Variants of an antibody Fv against the RecX protein of Micrococcales

The target was RecX, a regulatory protein from Micrococcales, shown here as a sequence that may be only one domain of the whole. RecX proteins are known for modulating the recombinase RecA.

Target sequence: MVEPLLDRFEDVGLVDDASYAEMLVRTRHGERGLSRRAIATELRRRGLDDETAAAALGQVDDDSEAEAAHELARARLRRTAGLDRDVRIRRAVGALARKGYSPSLAFEVVQRELDREEGGDGGADGPW

The binder was an antibody Fv, a heavy variable domain (VH) paired with a light one (VL). Both chains are numbered sequentially along the sequences shown, not by an antibody numbering scheme.

Starting design: VH: EVQLLESGGGVVQPGGSLRLSCAASGFDLEFQELNWVRQAPGRGLEWVSAIFVPPPFIYYADSVKGRFTISRDNSKNTLYLQMNSLRAEDTAVYYCAKSDENDDDDDDSEPMKYWGQGTLVTVSS VL: DIVMTQSPLSLPVTPGEPASISCRSSQSLVYNPNNGMLDWYLQKPGQSPQLLIYLNSKRASGVPDRFSGSGSGTDFTLKISRVEAEDVGVYYCMQTKSNPLTFGQGTRLEIK

Predicted complex (target, then binder):
Amino acid sequence: MVEPLLDRFEDVGLVDDASYAEMLVRTRHGERGLSRRAIATELRRRGLDDETAAAALGQVDDDSEAEAAHELARARLRRTAGLDRDVRIRRAVGALARKGYSPSLAFEVVQRELDREEGGDGGADGPW
Amino acid sequence: EVQLLESGGGVVQPGGSLRLSCAASGFDLEFQELNWVRQAPGRGLEWVSAIFVPPPFIYYADSVKGRFTISRDNSKNTLYLQMNSLRAEDTAVYYCAKSDENDDDDDDSEPMKYWGQGTLVTVSS
Amino acid sequence: DIVMTQSPLSLPVTPGEPASISCRSSQSLVYNPNNGMLDWYLQKPGQSPQLLIYLNSKRASGVPDRFSGSGSGTDFTLKISRVEAEDVGVYYCMQTKSNPLTFGQGTRLEIK
Repeated sequence: MVEPLLDRFEDVGLVDDASYAEMLVRTRHGERGLSRRAIATELRRRGLDDETAAAALGQVDDDSEAEAAHELARARLRRTAGLDRDVRIRRAVGALARKGYSPSLAFEVVQRELDREEGGDGGADGPW
Repeated sequence: EVQLLESGGGVVQPGGSLRLSCAASGFDLEFQELNWVRQAPGRGLEWVSAIFVPPPFIYYADSVKGRFTISRDNSKNTLYLQMNSLRAEDTAVYYCAKSDENDDDDDDSEPMKYWGQGTLVTVSS
Repeated sequence: DIVMTQSPLSLPVTPGEPASISCRSSQSLVYNPNNGMLDWYLQKPGQSPQLLIYLNSKRASGVPDRFSGSGSGTDFTLKISRVEAEDVGVYYCMQTKSNPLTFGQGTRLEIK
């Protein structure tokens, strides 16, 4: 919804590049959970220069990015309750990687969230 | 449009080697789940190997472990299967297949939606 | 490894009539109350496999609604409500719960 409107404003020159980049960063990170790396790739594809992209991406700090990664991992692990541990890890790490999170961060986050789940009251994970 | 094209099949003697290629178009290989599946003449389907997103999670069927190596070259957008120490029972049509990953879907599912047309490997004395 | 067992292995059908293919797994494939970690593929003569059903019950894009999947736990069924000539081929179930991924033996559907 927002993306088509942003494209139209850009096409007619109603939004400068910095404002456009800032809005893209907020929507992609806040709504889709994309990492700064994934958003940077999209900004470059849309023709924004590196300086403009870097300035817009500065609005996402390490804590916000880490929190988004943890939320994505939890959501993916909930979807795979009852599957083998290796499958659950692989699919969750894959989902984070496709959102642009580094492999080391994705693996760490998924392992932590899986450990938290296994240490709780138990989940839906059972052979049945 | 997603397309997969296998090549590199042929006739080889037992103990020989071949490298299969799967050229991909319409998507970037780097963040995709990619599979090799084979079918011996007149037989059913057998999953052979998969490579998943980074760090690469790599899996093999027991029948090929230690002999086959799956890999990808992102700069060429190509998946490979290096097959060493080939045996007669490796004779098959080899397909590459890509899973359909939709991270925004509520259901966790990665079915093999896209398939190449296959390349024949014949291991014969 | 999870063993997948299909029945029947050969299924001659009169056009316009229903067909039913059974697939049983050696372990539970439960994913959620109404779905299992099981896909169905069709390989038409001379063609590559094509996805029909994923997560036991969801039709892949472009698959006619005469195809449906059901079942749970270890017992799954693919149904074709009215077989057409274009449905000829070999049907495979495949479990997606654990590696190695494993197929059933295949069910050859033929027009009598």

The site was mostly helical and strongly positive. The target offered arginines R76, R79, R90, R91 and R98 and the lysine K99, with greasy patches between them at I89, V93, A95, A97, P103 and F107. A short loop, G82, L83 and D84, lay at one edge. In the starting model, the acidic CDR-H3 of VH faced the arginines: D103 paired with target R98, D104 with K99, D108 with R91, and E110 with R90 and R91. VH F57 in CDR-H2 covered the greasy patch around I89, V93 and F107, while VL added Y31 and M37 near the loop. Every structure and every binding effect described below was computed; none was measured at the bench.

The first variant carried four replacements: D105→S and E110→D in CDR-H3 of VH, and K97→R and S98→Q in CDR-L3 of VL. It was expected to be a weaker binder, so the template stayed as it was. In the template, E110 bridged target R90 and R91, D105 held R79 through its backbone, and the two VL residues only grazed the surface near D84. The new complex was not modelled with confidence, so its contacts could not be read. Losing the negative charge of D105 beside so positive a surface may have hurt, but nothing here separated the four changes.

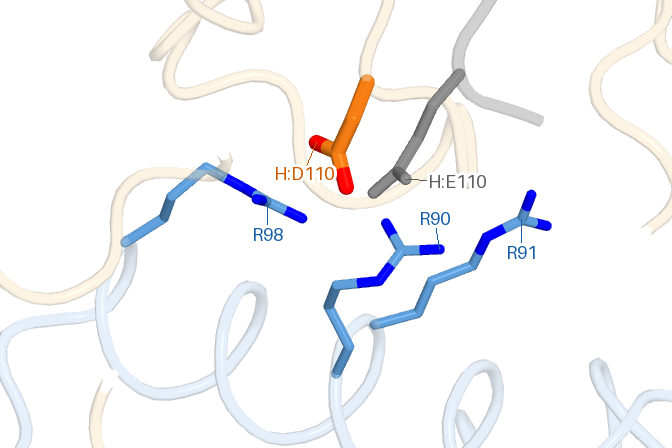
Close-up of VH E110→D, with the old side chain in gray, the new one in orange and target residues R90, R91 and R98 in blue. Each close-up shows one of several predicted models, with close polar atoms joined by dashes; some don't hold up in repeat predictions, and the text doesn't count them.

The next variant put tryptophan at three acidic CDR-H3 positions, D104→W, D108→W and E110→W in VH, and added M37→D in CDR-L1 of VL. Computed binding went down, and the template was kept. The three acids had made salt bridges to target K99, R91 and the R90/R91 pair, and VL M37 had rested against L83. No reliable placement was predicted for the replacements. A likely reason is charge: tryptophan is large and aromatic but cannot form a salt bridge with arginine or lysine.

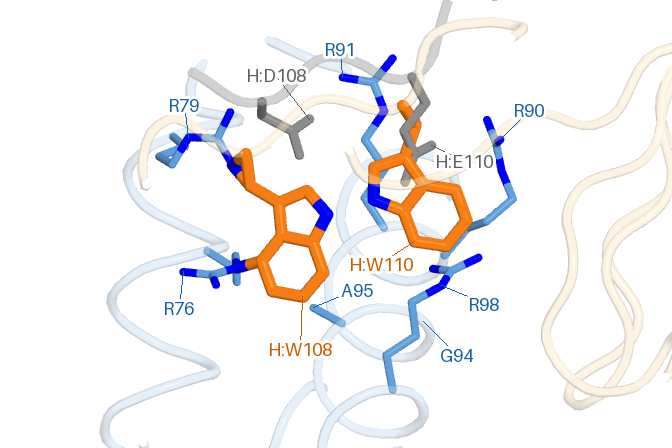
Close-up of VH D108→W and E110→W near target residues R76, R79, R90, R91, G94, A95 and R98.

Two VH replacements followed, Y59→F in CDR-H2 and D108→Y in CDR-H3. This was a predicted loss, and the template did not change. Y59 had lain against target R90, and D108 had touched T80 while pairing with R91. The new interface was too uncertain to interpret. Phenylalanine keeps the ring of Y59, whereas tyrosine gives up the charge of D108, so the second change looks the more costly, though the two were never tested apart.

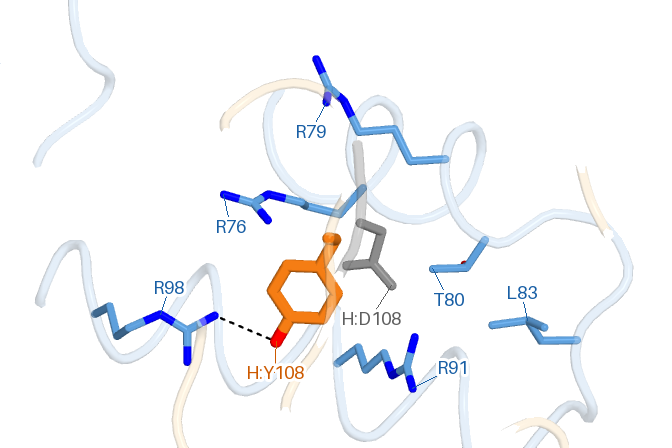
Close-up of VH D108→Y near target residues R76, R79, T80, L83, R91 and R98.

In CDR-H1 of VH, F31→I was combined with P33→E in CDR-L1 of VL. The pair came out ahead in the prediction and became the new template. F31 had sat against target A97 and R98; I31 made only light contact with R98. VL position 33 had no lasting contact with the target before or after. The contacts therefore do not explain the gain, and it cannot be assigned to either residue.

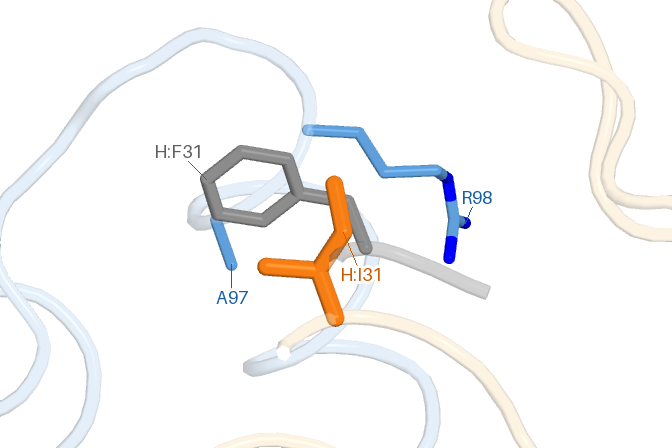
Close-up of VH F31→I near target residues A97 and R98.

A single replacement came next, F52→L in CDR-H2 of VH. It was predicted to be harmful, and the template was retained. Both side chains leaned on target R90, so the listed contacts do not show why. Leucine is smaller and lacks the aromatic ring, which may have mattered in this setting.

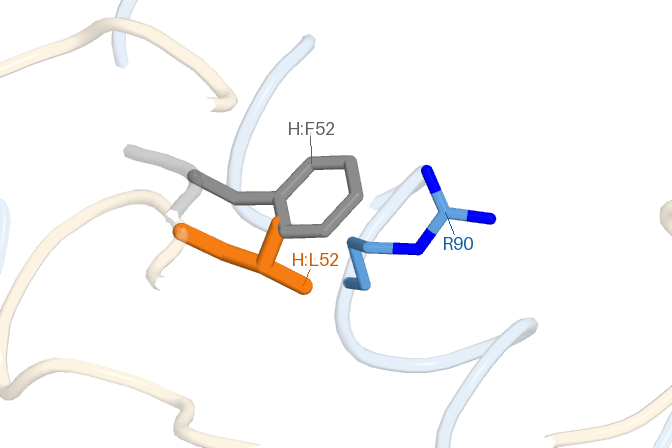
Close-up of VH F52→L near target residue R90.

Then E33→L in CDR-H1 of VH was paired with L101→Y in CDR-L3 of VL. Computed binding went up, and both were carried forward. By this stage VH E33 was only brushing target R90, no longer forming the salt bridge of the starting model. L33 settled against R90 instead, and VL Y101, where leucine had touched nothing steadily, formed a hydrogen bond to the same arginine. The long aliphatic part of an arginine side chain can accept a greasy neighbor while its charged end bonds to a polar one, which would suit both changes. Their shares of the gain remain unknown.

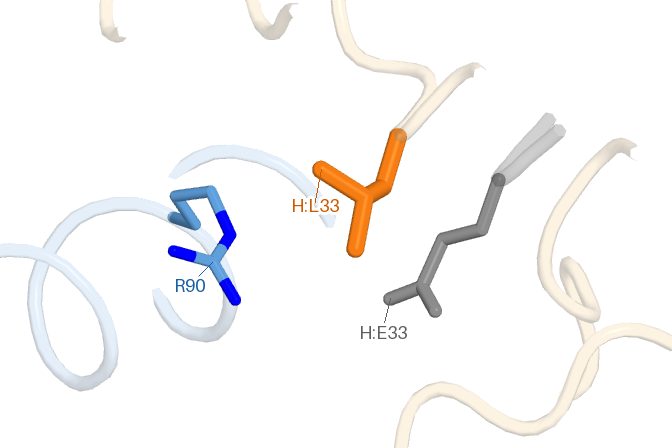
Close-up of VH E33→L near target residue R90.

F52→L returned in VH, now beside D103→N in CDR-H3. The variant came out behind the template, which stayed in place. F52 had touched target R90 and V93, and L52 kept only R90. D103 had formed salt bridges with R76 and R98, while N103 merely grazed R98. Asparagine is close to aspartate in size but carries no charge, so the lost salt bridges are a plausible cause, with the change at 52 possibly contributing.

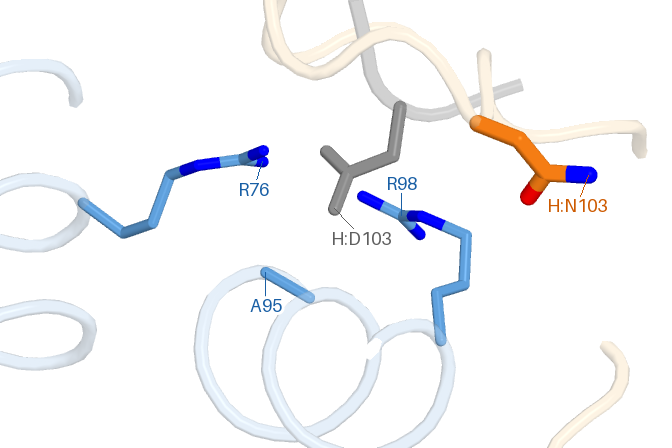
Close-up of VH D103→N near target residues R76, A95 and R98.

Another variant made four replacements: D103→M and E110→W in CDR-H3 of VH, and S98→H and Y101→E in CDR-L3 of VL. It brought a large predicted loss, and the template was kept. D103 and E110 had between them paired with target R76, R98, R90 and R91, and VL Y101 had been hydrogen-bonded to R90. The altered complex had no trustworthy pose. Removing two negative charges that faced four arginines probably hurt, although the VL changes were not ruled out.

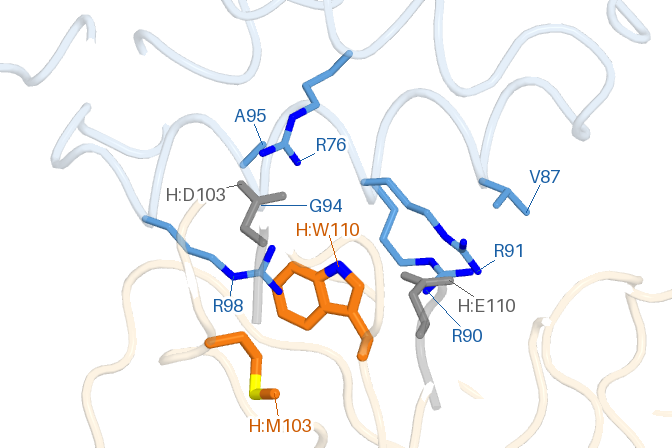
Close-up of VH E110→W and D103→M near target residues R76, V87, R90, R91, G94, A95 and R98.

P55→Y in CDR-H2 and S109→T in CDR-H3, both in VH, were tried together. The result was expected to be a weaker binder, and the template stood. Position 55 stayed against target F107, and position 109 still made slight contact with R91. The neighbors changed more: P54 left P103, F57 left R90, and D103 no longer lay against R98. The bulk of tyrosine may have disturbed them, but threonine was also present.

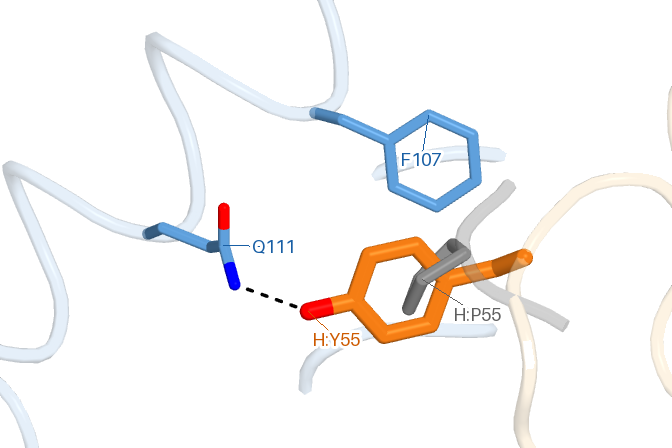
Close-up of VH P55→Y near target residues F107 and Q111.

Next, VH took L33→V in CDR-H1 and F52→Y in CDR-H2. Computed binding fell sharply, and neither was kept. L33 had rested on target R90, but V33 reached nothing steadily, as might be expected of a shorter side chain. Y52 held R90 but lost V93, and the salt bridge from D103 to R98 disappeared. The two replacements cannot be ranked against each other.

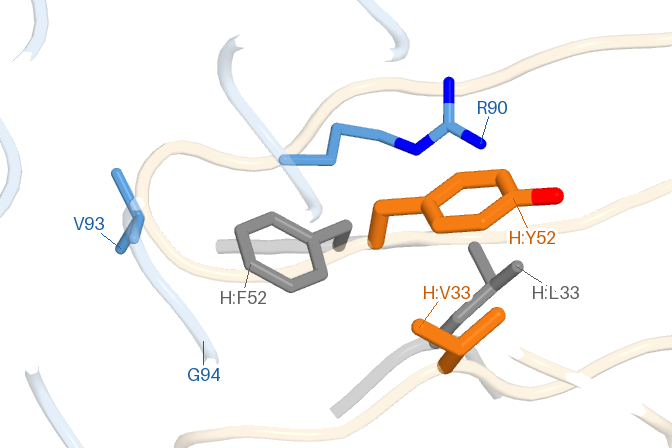
Close-up of VH F52→Y and L33→V near target residues R90, V93 and G94.

A set of four came next: Q32→H in CDR-H1, F52→L and P54→V in CDR-H2, all in VH, with S98→H in CDR-L3 of VL. This variant was predicted to be helpful and became the template. The whole pose shifted. H32 now lay against target R98, where Q32 had touched nothing steadily, and the backbone of I31 formed a hydrogen bond to R98. L52 kept R90 but not V93, V54 kept P103 but not V93 or F107, and VL H98 had no firm partner. New contacts at R98 may have helped, but with the pose moving, no single replacement can be credited. L52 was now part of the template, despite its earlier losses.

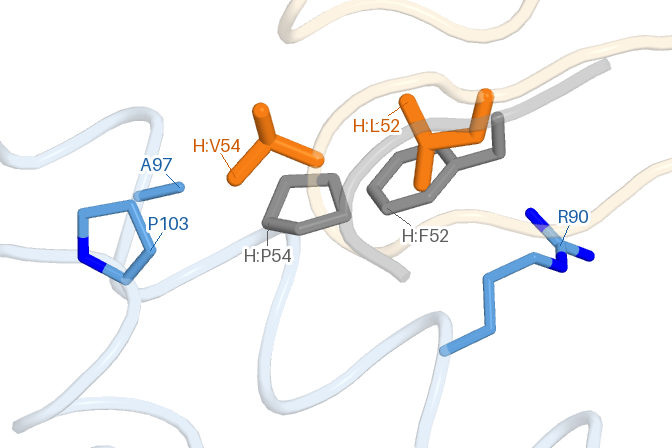
Close-up of VH P54→V and F52→L near target residues R90, A97 and P103, with the old binder laid onto the new pose.

The following variant joined E101→N in CDR-H3 of VH to K97→R in CDR-L3 of VL. It was a predicted loss, and the template was unchanged. E101 had both touched target R98 and formed a salt bridge with it; N101 kept the touch alone. VL R97 gained a side-chain hydrogen bond to the backbone of G82 and lay against L83. The uncharged asparagine is the likelier problem, since the VL side had gained contacts.

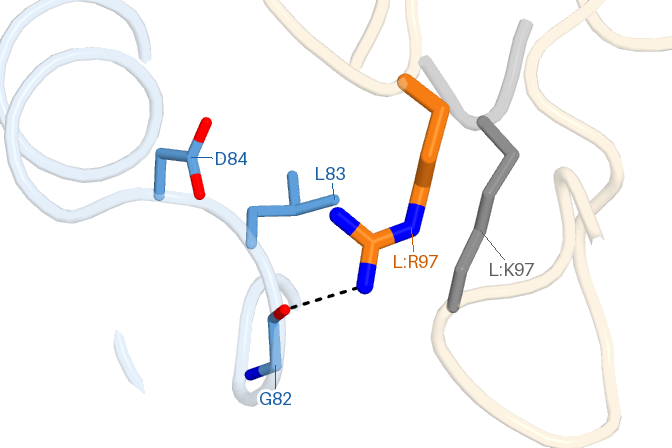
Close-up of VL K97→R near target residues G82, L83 and D84.

One replacement was then made alone, P55→G in CDR-H2 of VH. It came out ahead in the prediction and entered the template. P55 had touched target R90, V93 and F107, while G55 only skimmed F107. In exchange, V54 reached A97, and F57 reached I89 and V93. Because glycine has no side chain, it may have made room for these larger neighbors. Here the gain does belong to one residue.

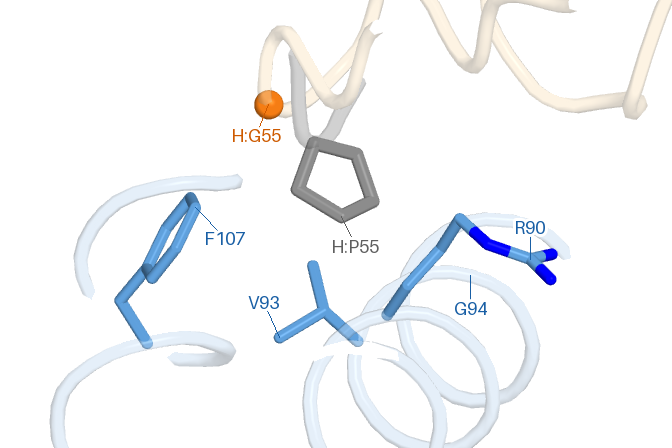
Close-up of VH P55→G near target residues R90, V93, G94 and F107.

Three CDR-H3 replacements in VH, E101→Y, D107→L and E110→D, were combined with Y31→F in CDR-L1 of VL. The variant was predicted to be very harmful, and the template was kept. Y101 exchanged the salt bridge with target R98 for a hydrogen bond. D110 still paired with R90 and R91 but lost its packing on R91, and L107, like D107, barely met R76. VL F31 spread over R79 through L83. D103 also lost its bonds to R76 and R98. Two fewer negative charges in CDR-H3 may explain part of the loss.

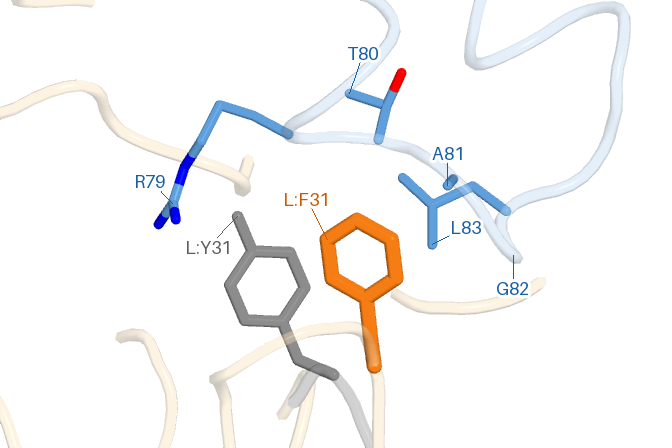
Close-up of VL Y31→F near target residues R79, T80, A81, G82 and L83.

In VH, L52→F restored the original residue in CDR-H2, alongside S109→R in CDR-H3. Computed binding went down, so the template held. F52 kept target R90 and added G94. S109 had given a backbone hydrogen bond to R91, which R109 lacked, and E101 lost its salt bridge with R98. Placing a positive arginine beside R91 probably worked against binding, though the change at 52 was not cleared.

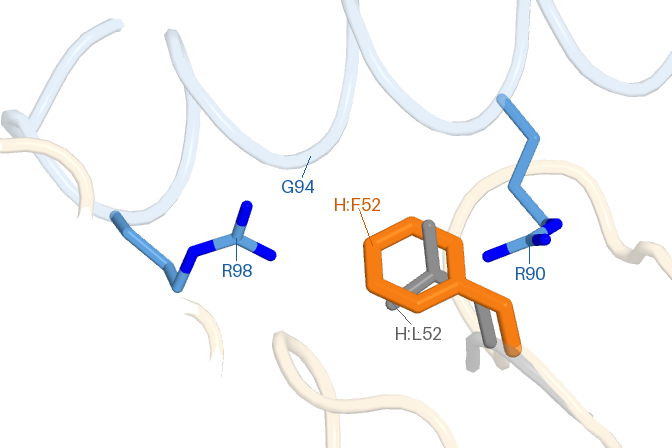
Close-up of VH L52→F near target residues R90, G94 and R98.

Two VL replacements were paired, Y31→F in CDR-L1 and K97→R in CDR-L3. Together they were predicted to be harmless, about level with the template, which was left unchanged. Y31 had made a side-chain hydrogen bond to the backbone of target R79; F31 lay against T80 and L83 instead. R97, like K97, only skimmed G82 and L83. Greasy contact may have offset the lost hydrogen bond.

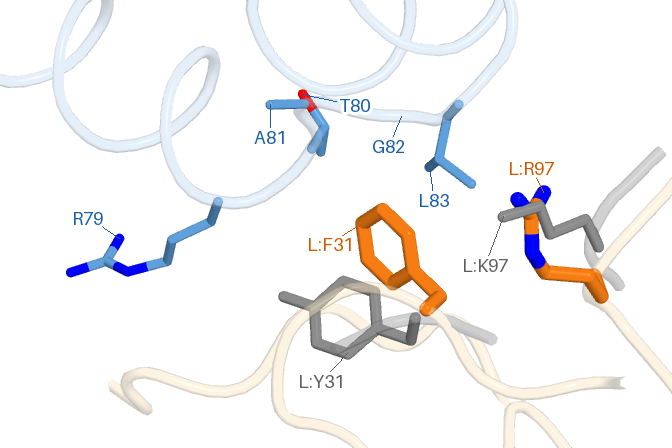
Close-up of VL Y31→F and K97→R near target residues R79, T80, A81, G82 and L83.

Lastly, G55→A and F57→L were made in CDR-H2 of VH. The pair was expected to be a weaker binder, and the template remained. A55 now touched target R90, but L57 kept only R90, where F57 had also covered I89, V93 and F107. Y59 lost a hydrogen bond to D86. Leucine's smaller surface plausibly accounts for the lost coverage, though alanine at 55 may have contributed.

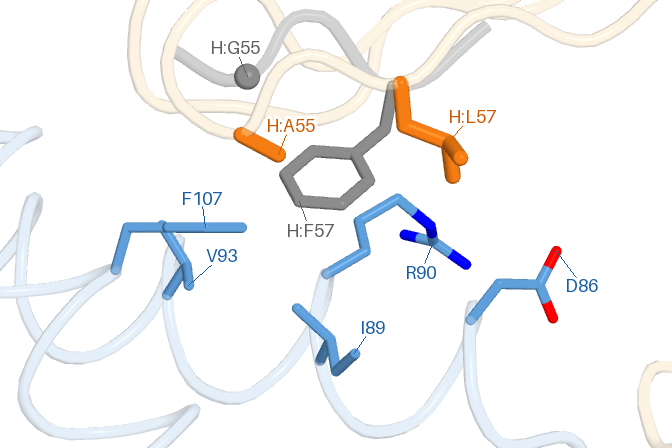
Close-up of VH F57→L and G55→A near target residues D86, I89, R90, V93 and F107.

The best design overall was therefore the template set by P55→G. It carried I31, H32, L33, L52, V54 and G55 in VH, and E33, H98 and Y101 in VL. Its predicted gain over the starting design was large, and its interface was modelled with confidence.

Final design: VH: EVQLLESGGGVVQPGGSLRLSCAASGFDLEIHLLNWVRQAPGRGLEWVSAILVVGPFIYYADSVKGRFTISRDNSKNTLYLQMNSLRAEDTAVYYCAKSDENDDDDDDSEPMKYWGQGTLVTVSS VL: DIVMTQSPLSLPVTPGEPASISCRSSQSLVYNENNGMLDWYLQKPGQSPQLLIYLNSKRASGVPDRFSGSGSGTDFTLKISRVEAEDVGVYYCMQTKHNPYTFGQGTRLEIK

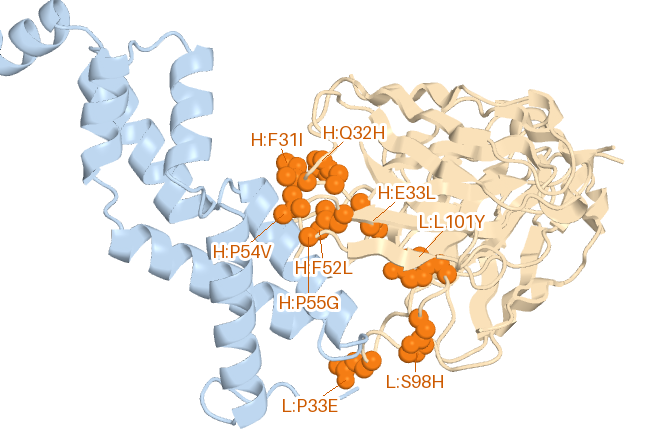
The whole final complex, with the target in pale blue, the binder in pale orange and the side chains that differ from the start as orange spheres.

What the predictions favored, above all, was negative charge in CDR-H3 of VH. E101, D103, D104, D108 and E110 faced target R76, R79, R90, R91, R98 and K99, and no variant that neutralized any of them came out ahead. Those changes always came in company, so the cost of each one is uncertain. At 110, even the shorter aspartate appeared only in losing sets. Added positive charge at 109 is best avoided.

The rule did not extend to every acid. In CDR-H1, L33 replaced a glutamate in a winning pair and lay against R90, while the shorter valine appeared in a much weaker one. In CDR-H2, the broad aromatic F57 suited the patch of I89, V93 and F107, and glycine at 55 was the one gain traced to a single residue; tyrosine and alanine there appeared only in losing pairs. Position 52 depended on its surroundings: leucine lost alone in an early template, yet belonged to the winning set of four.

On VL, Y101 was favored as a hydrogen-bonding partner for R90, though it arrived together with L33. Position 31 accepted tyrosine or phenylalanine, and position 97 lysine or arginine, when those two changes were made together. These are preferences of a model, and a binding experiment would be needed to test them.